Redesigning a nanobody against an RCK N-terminal domain

This site poses a mixed chemical problem. Part of the target's surface is greasy, with leucine, valine, isoleucine and phenylalanine side chains that want to be covered and kept away from water. Close beside them sit acidic side chains, which want positively charged partners. A binder has to satisfy both at once, without placing a greasy group against a charge or a negative charge against an acid.

The target is an RCK N-terminal domain-containing protein from Bacilli, and the binder is a nanobody, a single antibody domain that binds mainly through three loops, CDR1 to CDR3. All structures and changes in binding described here are computed, not measured. Residues are numbered sequentially along each chain.

Target sequence: MANSHQQQSFAVLGLGKFGMALPMALLQADQDVFLVIDSNEEVVNDVAHLVTHAVIADATDEDELRDLDIGSFDHVFVTMGENVEGSIITTMLAKKIGAPDVTTRANN

Starting nanobody: DVQLQASGGGSVQAGGSLRLSCVASQNLSSMYLIGWYRQVPGSQRERVALIRDDRIKYAGSVEGRFTISRDNAKNSIYLQMNNLKPEDSAVYYCRAIIIRSYWGQGTQVTVSS

Co-folded model of the target and the binder:
């Protein structure tokens, strides 16, 4: 039945070297609606069939993040691992914009 | 690519109403975000209203006076503007985001006292 119960929204800012691993993990956890953004068009096109929305955008650009309404998501993941400076900037911007839960994963 | 054609602008006296329309060349139902923006010469473009999935948001300066809507069957996005003020004079642009952002060409709204 409608379950409605509680749905939580997720945004993934940058796929980094994880590629599809994080979106796939969220899908396996039965998480509904989410957005993936990446500045690389090929990355966005590759993931577009697996997520609710995939958008080409620069996550280090405050205006683009505000335009995408990033602050409205319950959970924001910043996974631009290879781009450490980008991850720091994007994490700070997501918090500044008002996202209530920002998780950053910087990897090698 | 998505083409957006904006129309419905014009001149009206303060207190009047206008309805802006924006016709998209592709299906709106798959879009992440659709919205209306406005720009006065010499200023930054300002977001007026947006629809993101099932959420609608308005700029505080227009809330209660403007209504954004869409008609997926006509691939059209609308902005109903009531109780217009001279401060609302601007070029209004529609916008759609699917994989990337697309903008309409703009439509001028002029409100005179």
């Amino acid at each position: 039945m409608a379950n409605s119960h509680q749905q939580q929204s997720f945004a993934v800012l940058g796929l980094g070297k994880f590629g599809m691993a994080l979106p796939m993990a969220l899908l396996q956890a039965d998480q509904d609606v989410f957005l993936v953004i990446d500045s690389n068009e090929e990355v966005v096109n590759d993931v577009a069939h697996l997520v609710t929305h995939a958008v080409i955008a620069d996550a280090t650009d405050e205006d683009e993040l505000r335009d995408l309404d990033i602050g409205s998501f319950d959970h924001v993941f910043v996974t631009m691992g290879e781009n450490v400076e980008g991850s720091i900037i994007t994490t700070m911007l997501a918090k500044k914009i008002g996202a209530p839960d920002v998780t950053t994963r910087a990897n090698n | 690519d998505v083409q957006l054609q904006a129309s419905g602008g014009g001149s009206v006296q303060a207190g009047g109403s206008l309805r802006l329309s924006c016709v998209a060349s592709q299906n709106l139902s798959s879009m992440y975000l659709i919205g209306w923006y406005r720009q006065v010469p010499g200023s930054q473009r300002e977001r007026v209203a947006l629809i993101r999935d099932d959420r609608i948001k308005y700029a505080g300066s227009v809330e209660g006076r403007f209504t954004i809507s869409r008609d997926n069957a006509k691939n059209s996005i609308y902005l109903q503007m009531n109780n217009l003020k001279p401060e609302d004079s601007a070029v209004y642009y529609c916008r759609a985001i699917i994989i990337r952002s697309y903008w309409g060409q703009g439509t001028q709204v002029t409100v005179s006292s």

In the starting model, the binder's Y32 and L33 (CDR1) cover the greasy patch, with Y32 touching the target's L35, H53, V55, L68 and F73. From CDR2, R52 and K57 form salt bridges, pairings of opposite charges, with the target's D69. From CDR3, R95 pairs with D67 and R100 with E41, while I97 and I99 add greasy contact. This design is the first reference; a mutant replaces it only by ranking higher.

The first mutant carries S30T in CDR1 and R52H in CDR2, and it ranks lower than the reference. In the reference, S30 only grazes the target's H53, while R52 pairs with D69 and lies against F73. The mutant's model is too uncertain to read new contacts from. A plausible reason is that histidine, usually neutral, answers D69 less well than arginine.

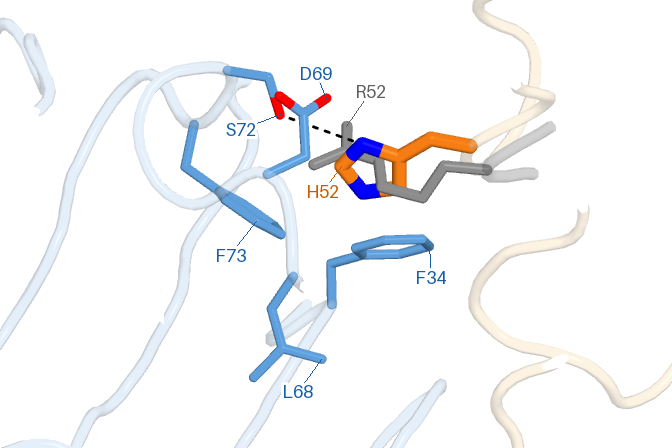
R52H near the target's F34, L68, D69, S72 and F73, with the old side chain gray, the new one orange and the target's residues blue. Dashes in these pictures mark polar contacts in a single prediction; the discussion ignores those that don't recur across predictions.

The next mutant combines K57R in CDR2 with R100V in CDR3, and its predicted affinity falls a long way. K57 pairs with D69 and hydrogen-bonds to S72; R100 pairs with E41. Again the model gives no trustworthy placement. K57R keeps its positive charge, whereas R100V loses one, so a missing partner for E41 may contribute.

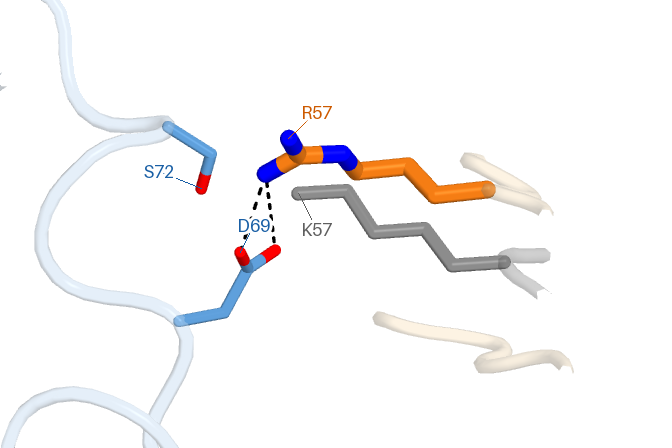
K57R beside the target's D69 and S72.

Y32F in CDR1 and I98R in CDR3 come next, and this mutant far outperforms the reference in silico, so both mutations carry forward. F32 keeps all five of Y32's side-chain neighbors but gives up a hydrogen bond to the backbone of L68. R98 has no lasting contact, while nearby I99 gains contact with V44 and A54. Phenylalanine's lack of a polar hydroxyl may suit the greasy patch, though the two mutations are not separated.

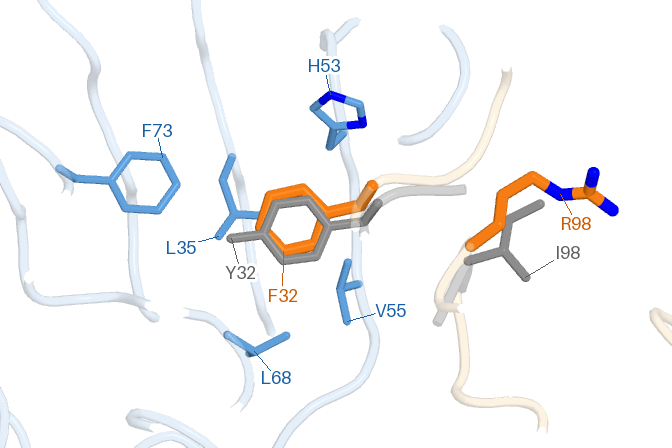
Y32F and I98R near the target's L35, H53, V55, L68 and F73.

With F32 and R98 now in the reference, a mutant adds M31N in CDR1 and D53Q in CDR2; it ranks lower. M31 and D53 both merely brush H53. N31 now makes a hydrogen bond to H53 through its own backbone, and Q53 reaches F34 and T52. Meanwhile, F32 loses L35, H53 and V55. That lost greasy contact probably outweighs the new polar one.

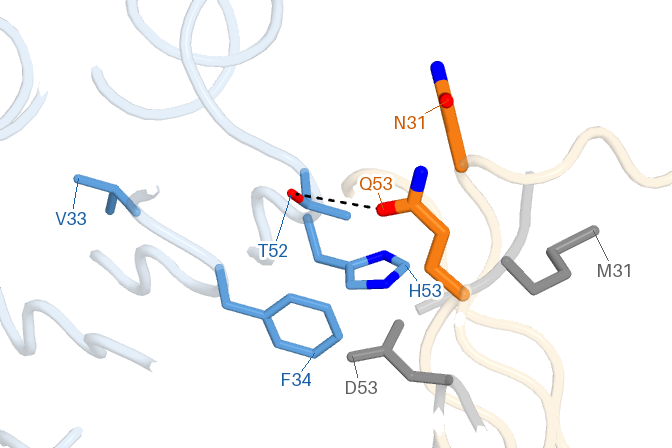
M31N and D53Q near the target's V33, F34, T52 and H53.

K57H and R100M are tried together, and the mutant underperforms in silico. H57 has no lasting contact in place of K57's links to D69 and S72. M100 just grazes I56 and cannot pair with E41 as R100 does. The loss of positive charge opposite two acids is a likely cause, shared between the mutations.

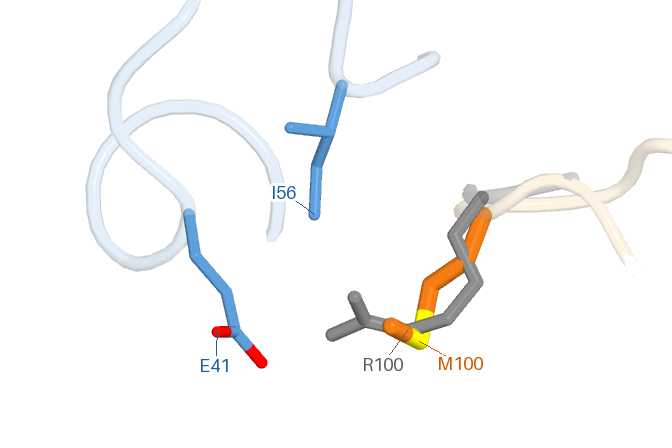
R100M beside the target's E41 and I56.

The following mutant carries L33D in CDR1 and I99L in CDR3, and it ranks far lower. L33 lies against L68; D33 makes only slight contact with L68 and D67. L99 keeps I99's two backbone-to-backbone hydrogen bonds, to A54 and I56, but loses its side-chain contacts. Putting a negative charge near acidic D67, where a greasy group was, is a probable part of the problem.

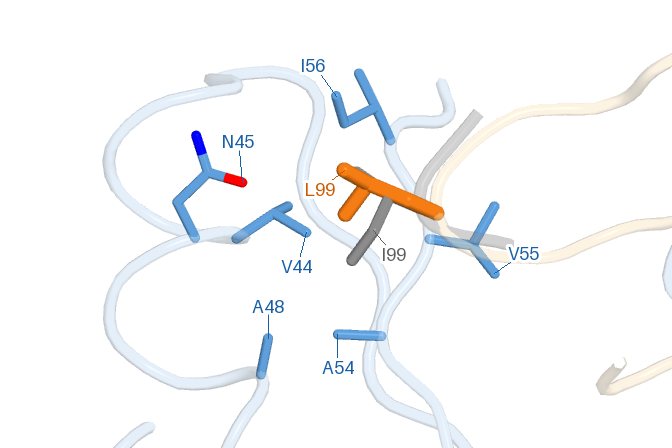
I99L near the target's V44, N45, A48, A54, V55 and I56.

R95Y and I97M, both in CDR3, give a mutant whose predicted affinity falls. Y95 loses R95's contact and salt bridge with D67, though the binder's framework residues Y37 and R47 now engage that acid. M97 keeps V55 and adds L68. The gains evidently do not compensate, and the contacts leave open which mutation matters more.

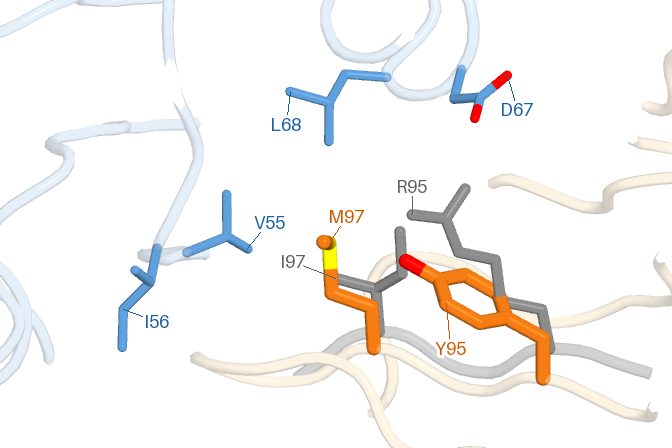
R95Y and I97M near the target's V55, I56, D67 and L68.

F32L is paired with D53G, and the mutant ranks lower than the reference. F32 touches L35, H53, V55, L68 and F73; L32 holds only H53 and newly meets F34. G53 loses D53's faint contact with H53. Leucine is greasy but lacks the flat aromatic ring, which may be why it covers this patch less fully.

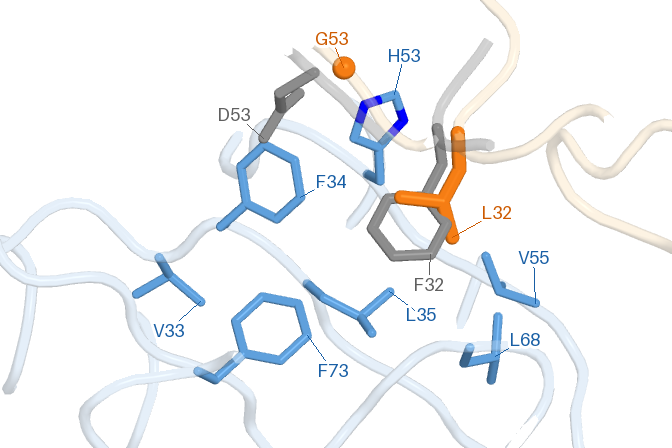
F32L and D53G near the target's V33, F34, L35, H53, V55, L68 and F73.

Another mutant combines R95N and I99Y, and its predicted affinity is essentially unchanged; the reference stands. N95 drops the contacts with D67, but Y37 now hydrogen-bonds to that acid and R45 pairs with it. Y99 keeps the backbone link to I56 while losing I99's side-chain contacts. The replacement partners for D67 may offset the losses.

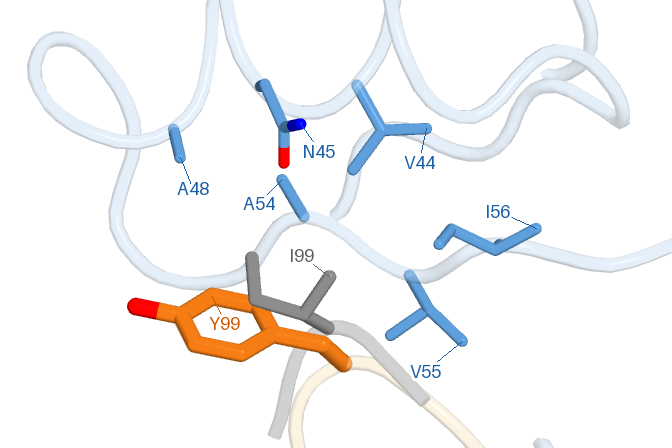
I99Y near the target's V44, N45, A48, A54, V55 and I56.

In CDR2, R52Y joins R55K, and this mutant is far weaker by prediction. Y52 still touches D69 and hydrogen-bonds to it, but has no charge to pair with it and no longer reaches F73. K55 loses even R55's faint contact with S72. An uncharged residue opposite D69 is a reasonable explanation for part of the drop.

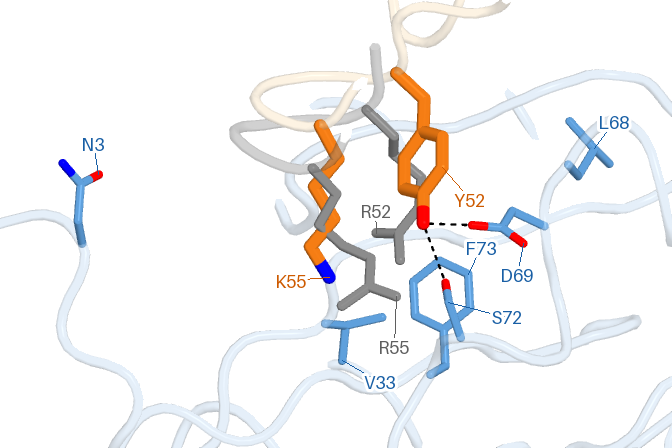
R52Y and R55K near the target's N3, V33, L68, D69, S72 and F73.

R52H returns, now with I99F, and the mutant ranks lower. H52 stays against D69 and F73 and gains a hydrogen bond to S72, but the salt bridge is gone. F99 trades I99's neighbors V44, A54 and I56 for A48, keeping only the backbone link to I56. The weaker charge match at D69 may again count against it.

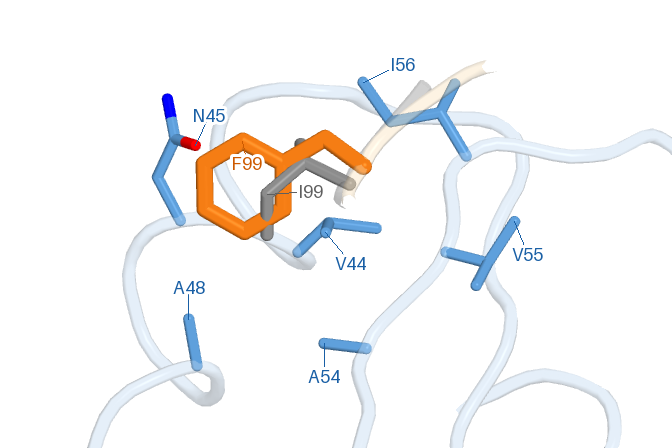
I99F near the target's V44, N45, A48, A54, V55 and I56.

K57G with R95Y gives a mutant that performs about as well as the reference in silico, so nothing is carried forward. G57 has no side chain with which to reach D69 or S72, and Y95 only grazes D67. Y37 and R45 now engage D67, while R47 pairs with D69. These other partners for the two acids could explain the even result.

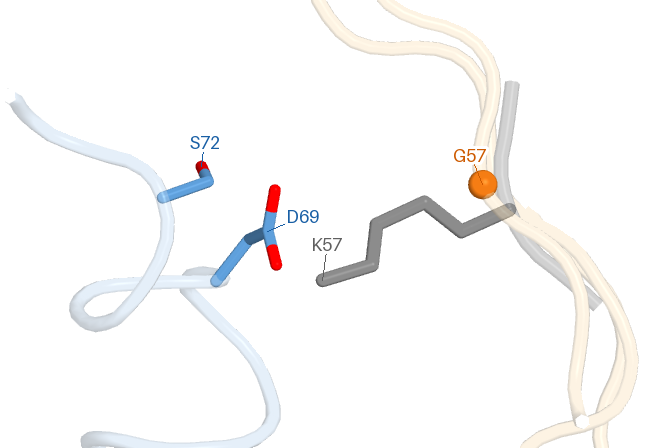
K57G beside the target's D69 and S72.

D53Q and K57G are then combined, and the mutant outperforms the reference in silico; both mutations carry forward. Q53 makes contact with V33, where D53 only brushed H53. G57 gives up K57's links, but R52 gains a hydrogen bond to S72, L50 touches D69, and Y37 hydrogen-bonds to D67. K57's role may therefore be covered by its neighbors.

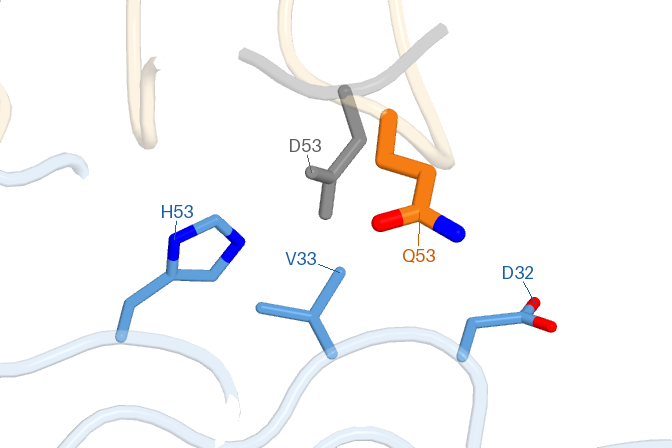
D53Q near the target's D32, V33 and H53.

Against this new reference, L50P in CDR2 is tried with R95Y, and predicted affinity falls sharply. P50 loses L50's contact with D69, and Y95 loses R95's contacts with D67. R47 also gives up its hydrogen bonds to the backbones of R66 and D67, although R45 now pairs with D67. Proline's smaller side chain may leave a gap, but the two mutations cannot be separated here.

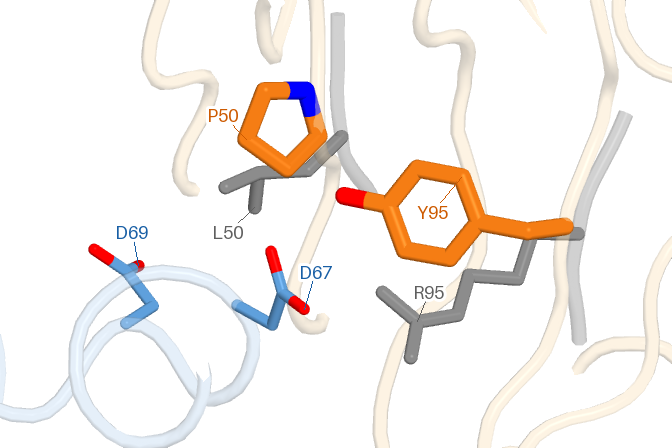
L50P and R95Y beside the target's D67 and D69.

L50H and R52A form the next mutant, which ranks far lower. H50 scarcely meets D69. A52 reaches nothing, where R52 paired with D69, bonded to S72 and lay against F73. Alanine is too small and has no charge to replace those contacts, a likely contributor to the loss.

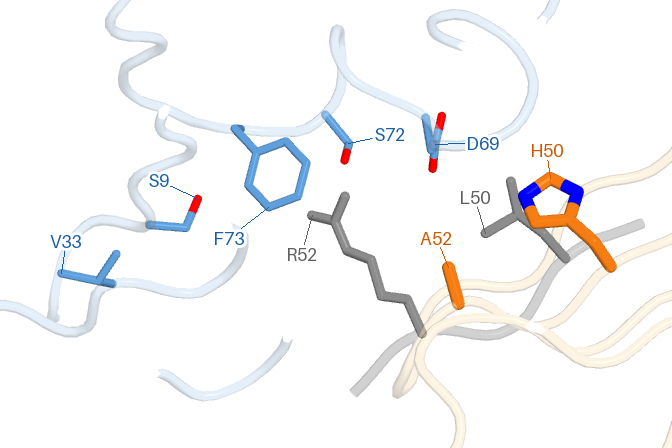
L50H and R52A near the target's S9, V33, D69, S72 and F73.

D54N in CDR2 and I99T in CDR3 are introduced together, and the mutant ranks higher, making it the new reference. Residue 54 has no lasting contact before or after. T99 drops V44 and A54 but keeps I56, both by side-chain contact and by the backbone link, while R55 gains contact with D69. Removing a negative charge from a binder facing acids may help, but the contacts do not settle the cause.

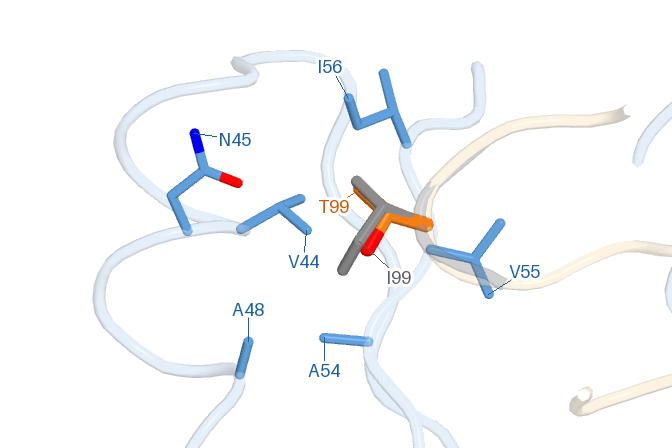
I99T near the target's V44, N45, A48, A54, V55 and I56.

M31N reappears alongside T99I, which restores the earlier isoleucine, and the mutant ranks lower. I99 regains V44 and A54, and N31 bonds to H53 through its backbone. Yet the whole binder shifts, and F32 loses L35, H53 and V55. Less greasy contact at F32 is the likeliest cost visible in the model.

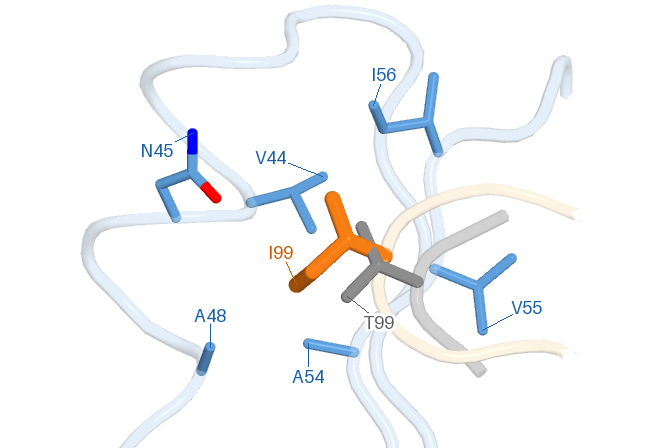
T99I near the target's V44, N45, A48, A54, V55 and I56.

With M31Q and R100Y, the mutant falls far below the reference in predicted affinity. Q31 also makes a backbone hydrogen bond to H53, the binder shifts, and F32 loses the same three neighbors. Y100 touches E41 and I56 and hydrogen-bonds to E41, but tyrosine lacks the positive charge for a salt bridge, which may add to the loss.

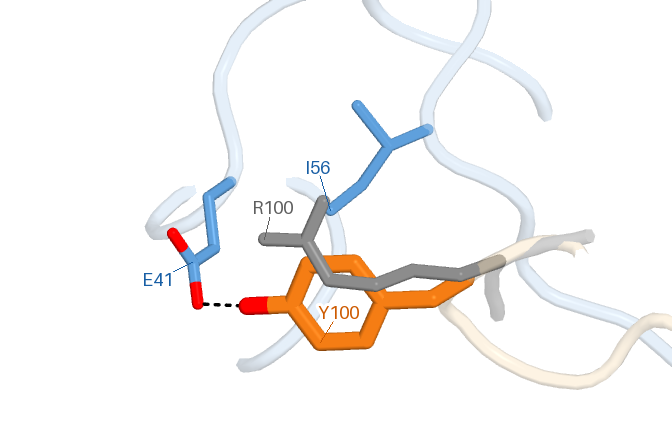
R100Y beside the target's E41 and I56.

N54W and R55Y, neighbors in CDR2, give a mutant that ranks far lower. W54 finds no lasting contact. Y55 keeps S72 but loses R55's contact and salt bridge with D69, although R47 moves in to pair with that acid. Losing R55's charge may matter, while a large, greasy tryptophan with nothing to cover offers no visible benefit.

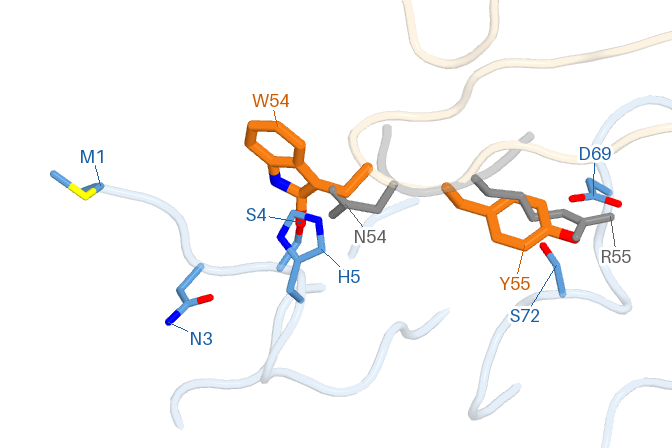
N54W and R55Y near the target's M1, N3, S4, H5, D69 and S72.

The overall best is therefore the design carrying Y32F, D53Q, D54N, K57G, I98R and I99T. It ranks far higher than the starting nanobody, and its modelled interface is confident.

Best nanobody: DVQLQASGGGSVQAGGSLRLSCVASQNLSSMFLIGWYRQVPGSQRERVALIRQNRIGYAGSVEGRFTISRDNAKNSIYLQMNNLKPEDSAVYYCRAIRTRSYWGQGTQVTVSS

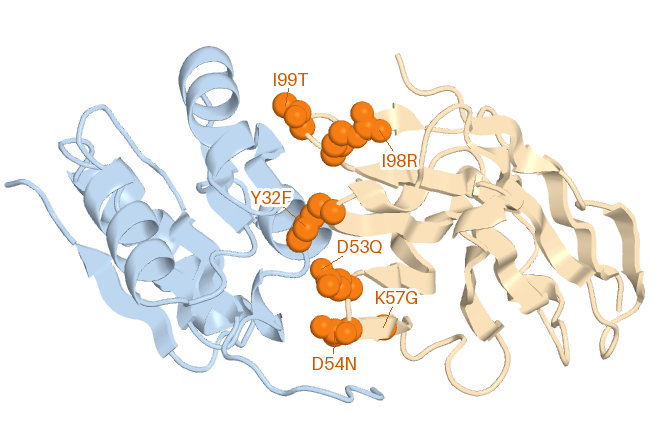
The whole complex, with the target pale blue, the binder pale orange and the side chains that differ from the start shown as orange spheres.

What does this target want from a binder? The predictions favor a flat, greasy aromatic at position 32, covering L35, H53, V55, L68 and F73, with leucine at 33 beside it. They disfavor asparagine or glutamine at 31: in every such mutant F32 loses part of its greasy contact, though another mutation is always present.

Around the acids, the predictions favor arginine at 52 and 55 for D69, and at 100 for E41. Every replacement tried at these positions ranks lower, always with a partner mutation. Arginine at 95 pairs with D67 but looks less essential, since two mutants without it hold level. Leucine at 50 also seems worth keeping; proline and histidine both accompany large losses.

Other positions are more forgiving. Glycine is tolerated at 57, and glutamine at 53 can belong to a better design. At 99, threonine appears in the best design, and the backbone link to I56 persists through every replacement there. The predictions advise against an acid at 33, and against giving up the arginines that answer D69 and E41. Because the mutations were tested in pairs, each of these lessons is a lead to test singly, not a settled rule.